User: The target is a leucine-rich repeat protein from Ruminococcus.

Target sequence: MGHRAFENCSALETITIPNSVTSILESAFDGCKNLTIMGYKNSVAENYAKENEINFIELIKKIITGDADENEIVDINDVTYLQRHIAGNKNTDELPLIDESNKDVFESVDLNKDGKLDVQDVTLLQQLIAGNKE

Starting binder sequence: SLRKKRKARKILKEQLNHARKIPGEDYHEVVLETNKLFLKSFLDDPEEVEEMFKEFKKEVEKIKEELKQ

Here is the predicted structure of the unmutated complex.
């Protein structure tokens, strides 16, 4: 009978485990025989799924041209994010707002393809947004 | 064209809304530089570019002063 957390959860088919989860108790999904875990590559979720022979589906962030803040929407918030990055603002971890070592993200905002993120990319992003609104 | 002017004013208004909420002289200077380039590239009439940017810069300077208080 007993069923706490996800014990005896045969009806649970999928669960998304975000990167903010840093640990999963070994018995968290015991008895979930139909479960698929959705999470990011090299995450705690992927490790748990592989260690426990649970199906794992990798979530892939969609790379969209101009999506500077990586929320999958291209709008004026992306212009501000890029402006702040160029100005040298940092996130709460004191890291750059845009990880220029991530080639997919970098190329999505290097709109003039000159190999650097600067004011010209902001101008092109603003043009893109202005054209998309019609 | 009148349509381009309306689109440009909307973008500038949204930029001002963000500038009011986010302090930092370096950020505000990038805002000024990028929007000047945007207006030059987006609008056809140089006089409109200069007029719109002059108005925009005035508003950004006002925001910078308000954030000091």
């Amino acid at each position: 009978m007993g069923h706490r957390a996800f014990e005896n959860c045969s009806a649970l088919e999928t669960i998304t485990i975000p990167n903010s989860v840093t640990s999963i108790l070994e018995s968290a999904f015991d008895g979930c025989k139909n479960l698929t875990i959705m999470g990011y590559k090299n995450s705690v979720a992927e490790n748990y799924a592989k260690e426990n022979e649970i199906n794992f589906i990798e979530l892939i962030k969609k790379i969209i041209t101009g999506d500077a803040d990586e929320n999958e929407i291209v709008d004026i918030n992306d212009v501000t994010y890029l402006q702040r990055h160029i100005a040298g603002n940092k996130n709460t971890d004191e890291l750059p707002l845009i990880d220029e070592s991530n080639k997919d993200v970098f190329e999505s905002v290097d709109l003039n393809k000159d190999g650097k993120l600067d004011v010209q990319d902001v101008t092109l992003l603003q043009q893109l947004i202005a054209g998309n609104k019609e | 064209s009148l349509r381009k002017k309306r689109k440009a004013r909307k973008i500038l208004k949204e930029q001002l809304n963000h500038a009011r909420k986010i302090p930092g002289e370096d950020y505000h200077e990038v805002v000024l530089e990028t929007n000047k380039l945007f207006l030059k590239s987006f609008l056809d009439d140089p006089e409109e570019v200069e007029e719109m940017f002059k108005e925009f810069k005035k508003e950004v300077e006002k925001i910078k002063e308000e954030l000091k208080q």

Model: All structures and binding outcomes discussed here are computational predictions, and none has been measured.

User: What does K7R do to the binder?

Model: K7R is predicted to improve binding. K7, in the binder's first helix, hydrogen bonds to the backbone of target A130, whereas the arginine only grazes A130 and G131. The positive charge is kept, but these contacts do not explain the gain. This variant becomes the template, the best design so far, on which further mutations are made.

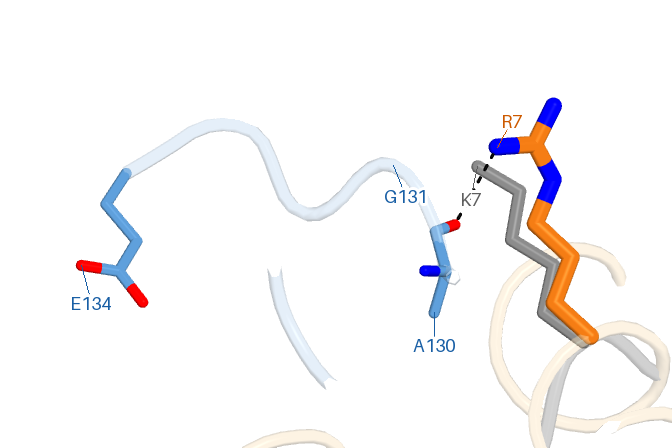
K7R is shown with the old side chain in gray, the new one in orange, and target A130, G131 and E134 in blue. Dashes in these pictures mark polar contacts in a single prediction; only those that persist from model to model count as bonds in the text.

User: What about V31I?

Model: V31I is predicted to impair binding severely, so the template keeps its valine. V31, in the second helix, makes only slight contact with target Q83, and with isoleucine the binder has no reliable placement on the target. There may be no room for an extra carbon, though so light a contact hardly explains so large a loss.

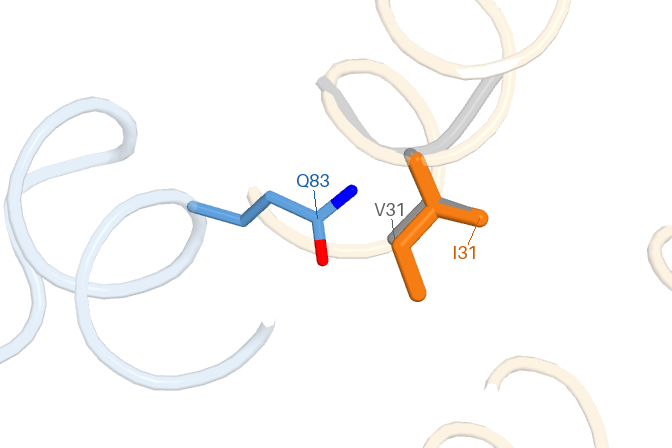
V31I is shown beside target Q83.

User: How does E14M+V31S fare?

Model: E14M+V31S greatly impairs predicted binding and is dropped. In the template, E14 in the first helix rests against target I76, while V31 brushes target Q83. The variant's complex is too uncertain to assign new contacts. Methionine removes a charge, and serine puts a small polar group in place of a hydrophobic one, but either or both could be responsible.

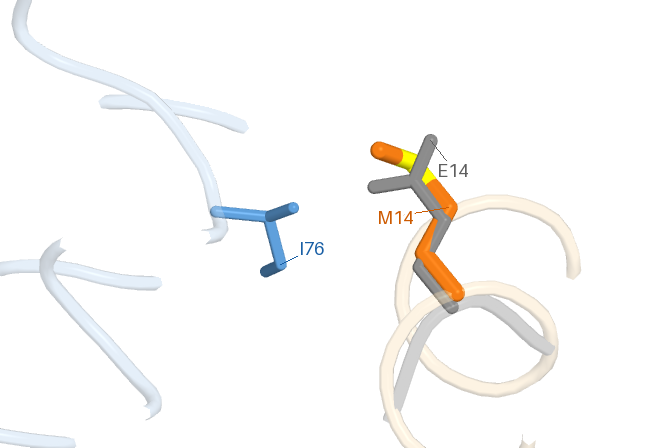
The E14M mutation of this pair is shown with target I76.

User: And S41M+F42L?

Model: For S41M+F42L, the prediction is strongly impaired binding, and neither mutation is kept. Both sit in the second helix, where S41 hydrogen bonds to target Q127 and F42 lies against target A130. No dependable binding arrangement emerges for the variant. Methionine lacks serine's hydroxyl and leucine lacks the broad aromatic face, so each is a plausible cause.

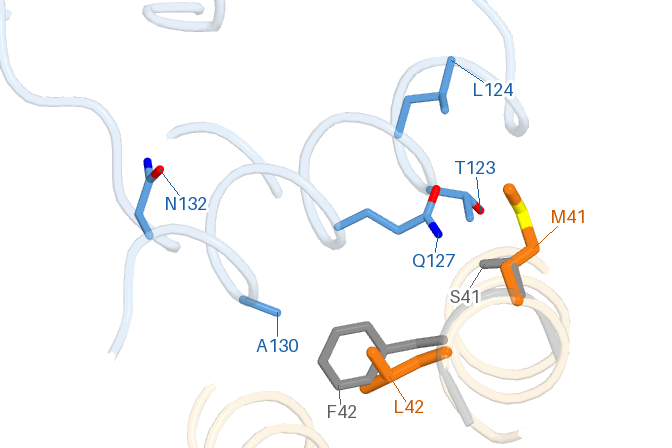
S41M+F42L is shown among target T123, L124, Q127, A130 and N132.

User: What happens with V30L?

Model: V30L is predicted to impair binding sharply, leaving the template unchanged. V30, in the second helix, nestles against target Q83, I86 and A87, while the leucine variant cannot be positioned with confidence. Leucine is also hydrophobic, but it is larger and branches farther from the backbone, which suggests that this patch is sensitive to shape.

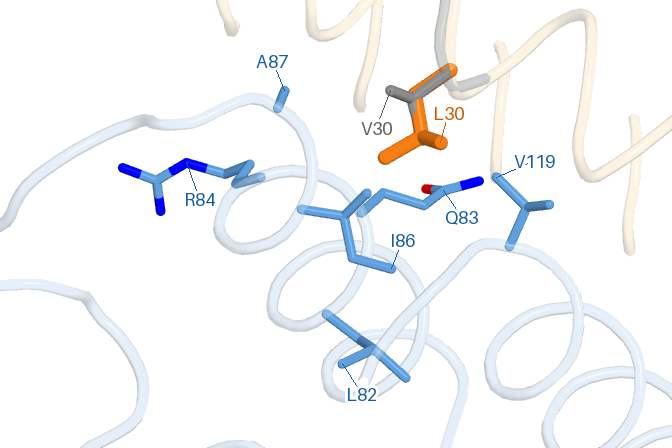
V30L, laid onto the template's pose, is shown with target Q83, I86, A87 and their neighbors.

User: What is the effect of N35Q?

Model: Predicted binding is heavily impaired by N35Q, so N35 stays. This second-helix asparagine hydrogen bonds to target Q126, and the variant yields no trustworthy complex. Glutamine offers the same amide on a side chain one carbon longer, so the position of that amide may matter as much as its chemistry.

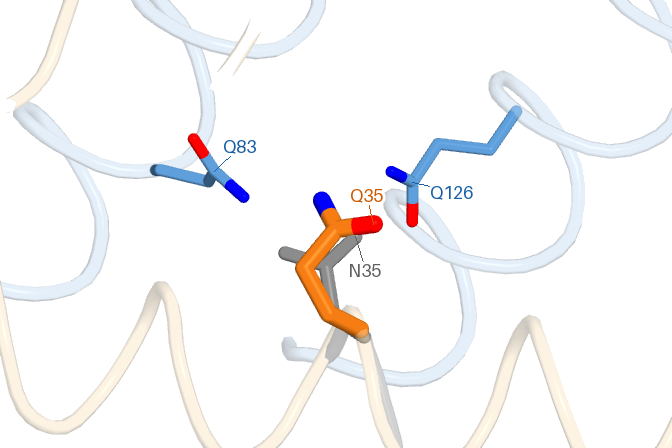
N35Q is shown near target Q83 and Q126.

User: How about V30E?

Model: V30E is predicted to impair binding greatly and is set aside. The valine's fit against target Q83, I86 and A87 gives way to an uncertain placement of the whole binder. A likely reason is that glutamate brings both a different shape and a negative charge next to the nonpolar I86 and A87, where shedding water would be costly.

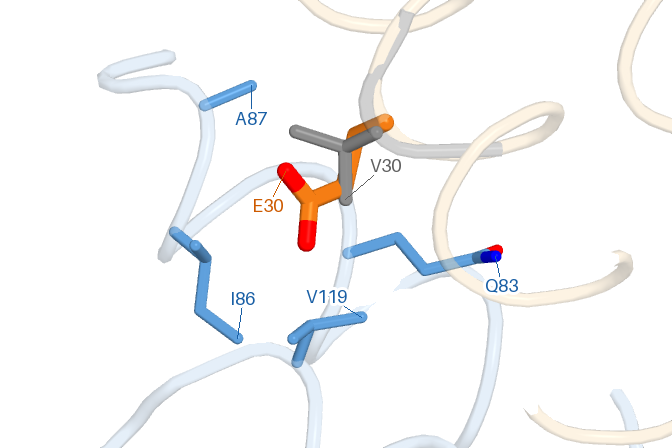
V30E is shown with target Q83, I86, A87 and V119.

User: What does Q15G do?

Model: Q15G severely impairs modelled binding and is not carried forward. In the template, Q15 reaches from the first helix to hydrogen bond with target T80 and Q83. With glycine, no clear binding mode is found. Glycine has no side chain to make those bonds and also tends to destabilize helices, and either effect could contribute.

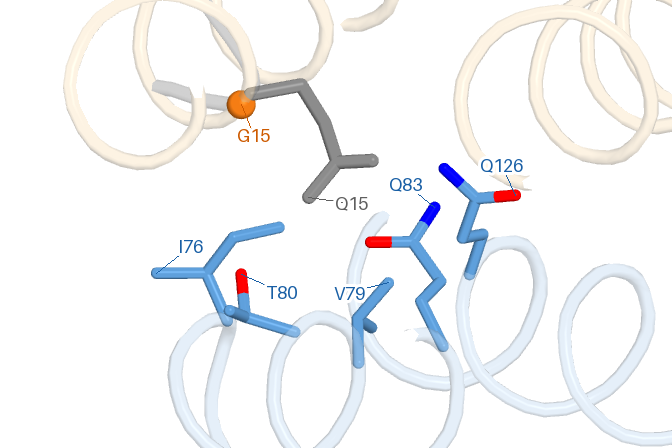
Q15G, superimposed on the template's pose, is shown with target I76, V79, T80, Q83 and Q126.

User: How does N35Y compare with the template?

Model: N35Y is predicted to impair binding by a wide margin, and the template stands. The asparagine's hydrogen bond to target Q126 has no identifiable replacement, since the variant's complex is unreliable. Tyrosine can hydrogen bond too, but its hydroxyl sits beyond a bulky ring, probably too far out to do the same job.

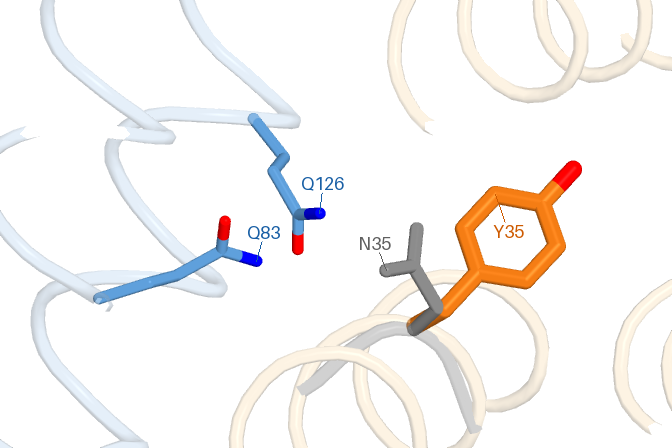
N35Y is shown alongside target Q83 and Q126.

User: And N35H?

Model: With N35H, predicted binding is greatly impaired, so the mutation is discarded. The binder has no well-defined placement, leaving no evidence that histidine keeps the bond to target Q126. Glutamine, tyrosine and histidine can all form hydrogen bonds, yet all are larger than asparagine. Together they suggest that this site depends on asparagine's short reach and particular geometry.

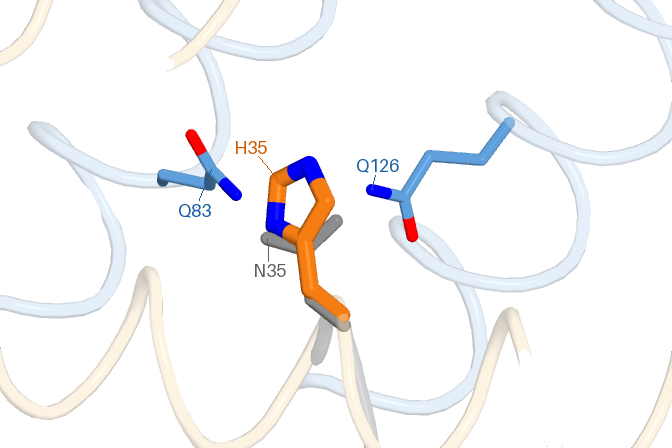
N35H is shown next to target Q83 and Q126.

User: What comes of L37K?

Model: L37K is predicted to impair binding strongly, and the leucine is retained. L37, in the second helix, sits against target V119 and T123, whereas the variant's contacts cannot be assigned. Lysine presumably suits these methyl-bearing side chains poorly, because it replaces a branched hydrophobic surface with a flexible, charged chain.

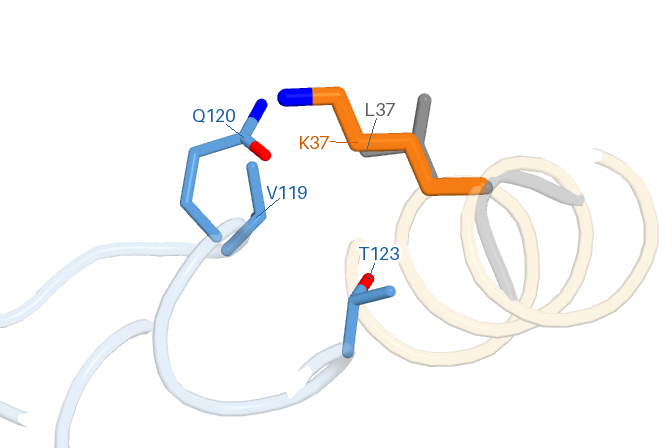
L37K, laid onto the template's pose, is shown with target V119, Q120 and T123.

User: What about Q15I?

Model: Q15I brings a large impairment in predicted binding, so Q15 remains. Isoleucine cannot reproduce the glutamine's hydrogen bonds to target T80 and Q83, and the variant settles into no convincing complex. Since both glycine and a bulky hydrophobic residue do poorly here, the polar amide is probably what matters.

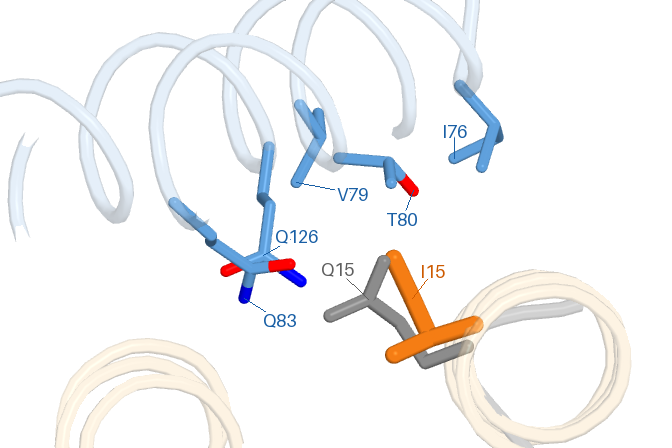
Q15I is shown among target I76, V79, T80, Q83 and Q126.

User: How does E14K+V31T turn out?

Model: E14K+V31T is predicted to impair binding severely and is left behind. The template has E14 against target I76 and V31 just reaching target Q83, but the variant's interface is unresolved. Lysine reverses a charge, and threonine adds a hydroxyl to a valine-like shape. Every variant altering V31 has done badly, which casts suspicion on V31T without clearing E14K.

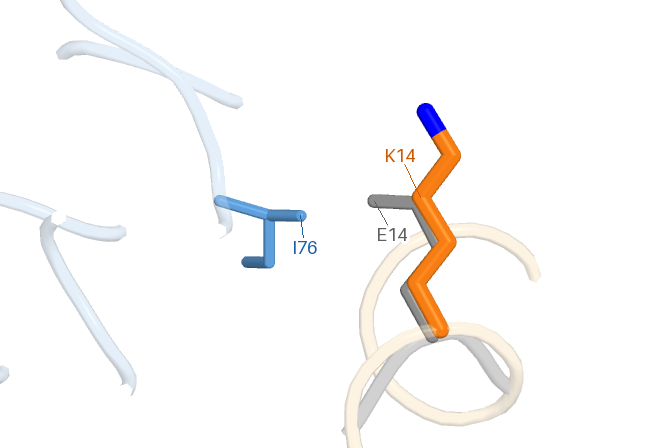
The E14K mutation of this pair is shown with target I76.

User: What does S41N do?

Model: S41N improves predicted binding, and it joins K7R in the template. The serine's hydrogen bond to target Q127 is lost, and the asparagine leans against target T123 instead. In the first helix, binder I11 also gains a hydrophobic contact with target I129. The benefit may come from a small shift in how the binder sits. The bond to Q127 appears dispensable, so its loss alone is unlikely to explain the result for S41M+F42L.

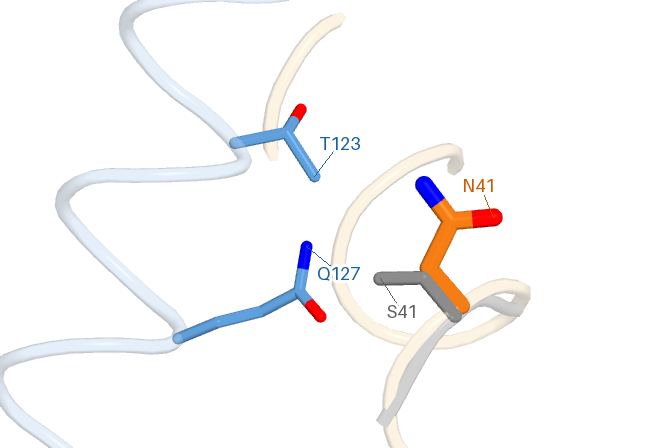
S41N is shown with target T123 and Q127.

User: And V30I?

Model: V30I leaves predicted binding essentially unchanged, so the template keeps V30. Isoleucine meets the same target residues as valine, namely Q83, I86 and A87. Both side chains are hydrophobic and branch at the beta carbon, next to the backbone. That shape may be why isoleucine is tolerated while leucine and glutamate are not, although those variants come from the template without S41N.

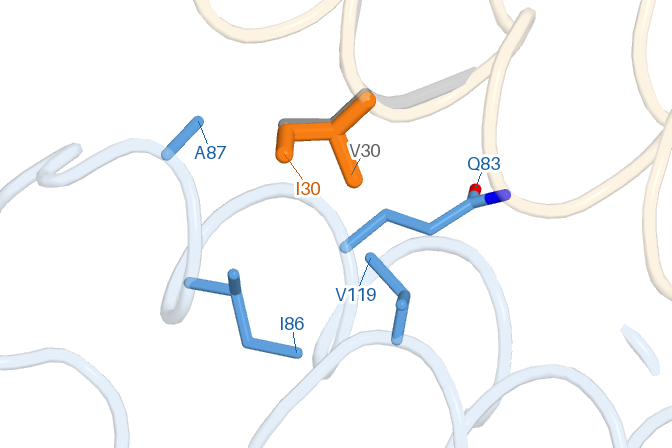
V30I is shown beside target Q83, I86, A87 and V119.

User: What happens with E14L+F42Y?

Model: E14L+F42Y is predicted to improve binding, and both mutations enter the template. L14 lies against target I76 as the glutamate does, and is plausibly a better partner for that hydrophobic side chain. Y42 keeps the phenylalanine's contact with target A130, extends it to G131 in the adjoining loop, and hydrogen bonds to the G131 backbone, a role suited to its added hydroxyl.

Elsewhere, binder S1 gains a hydrogen bond to target E134, binder R3 settles against that same residue, and binder Q15 gains a hydrogen bond to target Q126. Binder N41 loses its contact with target T123. Neither mutation is tried alone, so the credit cannot be divided.

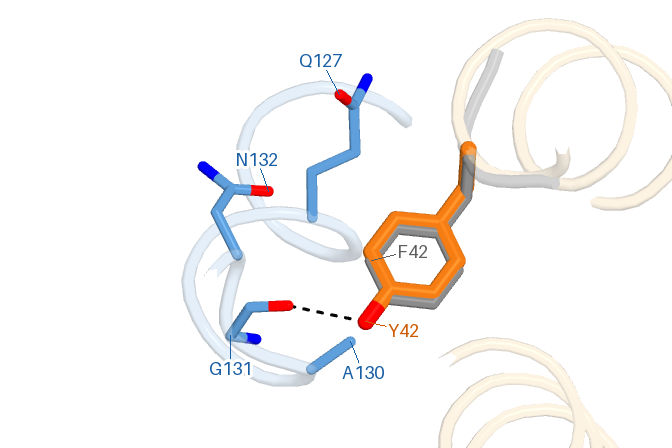
The F42Y mutation of this pair is shown with target Q127, A130, G131 and N132.

User: Which design is best overall?

Model: The best is K7R+E14L+S41N+F42Y, which is predicted to bind far better than the starting design and has a confidently modelled interface.

Its sequence is: SLRKKRRARKILKLQLNHARKIPGEDYHEVVLETNKLFLKNYLDDPEEVEEMFKEFKKEVEKIKEELKQ

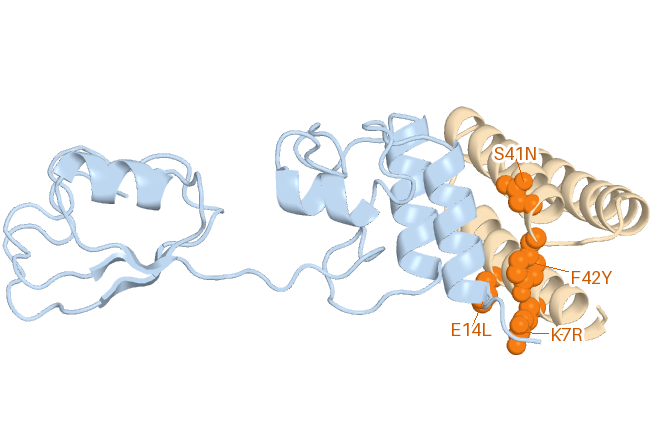
The whole final complex is shown with the target in pale blue, the binder in pale orange, and the side chains of K7R+E14L+S41N+F42Y as orange spheres.

User: What does this target want from a binder?

Model: The predictions favor two helices that present a precise polar center surrounded by close-fitting, largely hydrophobic contacts. At the center, binder Q15 and T34 hydrogen bond to target Q83, while binder Q15 and N35 bond to target Q126. Glutamine at 15 and asparagine at 35 outperform every replacement tried.

Around them, the models favor a beta-branched hydrophobic residue at 30 for target I86 and A87, leucine at 37 for target V119 and T123, and valine at 31 despite its slight contact. Binder I11, H18, Y27 and F38 also carry the interface, though no variant tests them.

The predicted gains come toward the edges. They favor arginine at 7, which in the final design bonds to the backbone of target K133, and asparagine at 41, whose role is unclear. Leucine at 14, facing target I76, and tyrosine at 42, reaching target G131, are favored as a pair.

The predictions argue against charge at 30 or 37, removing the amide at 15, and larger side chains at 35. Even conservative mutations need care, since V30L, V31I and N35Q each add just one carbon and each greatly impairs predicted binding.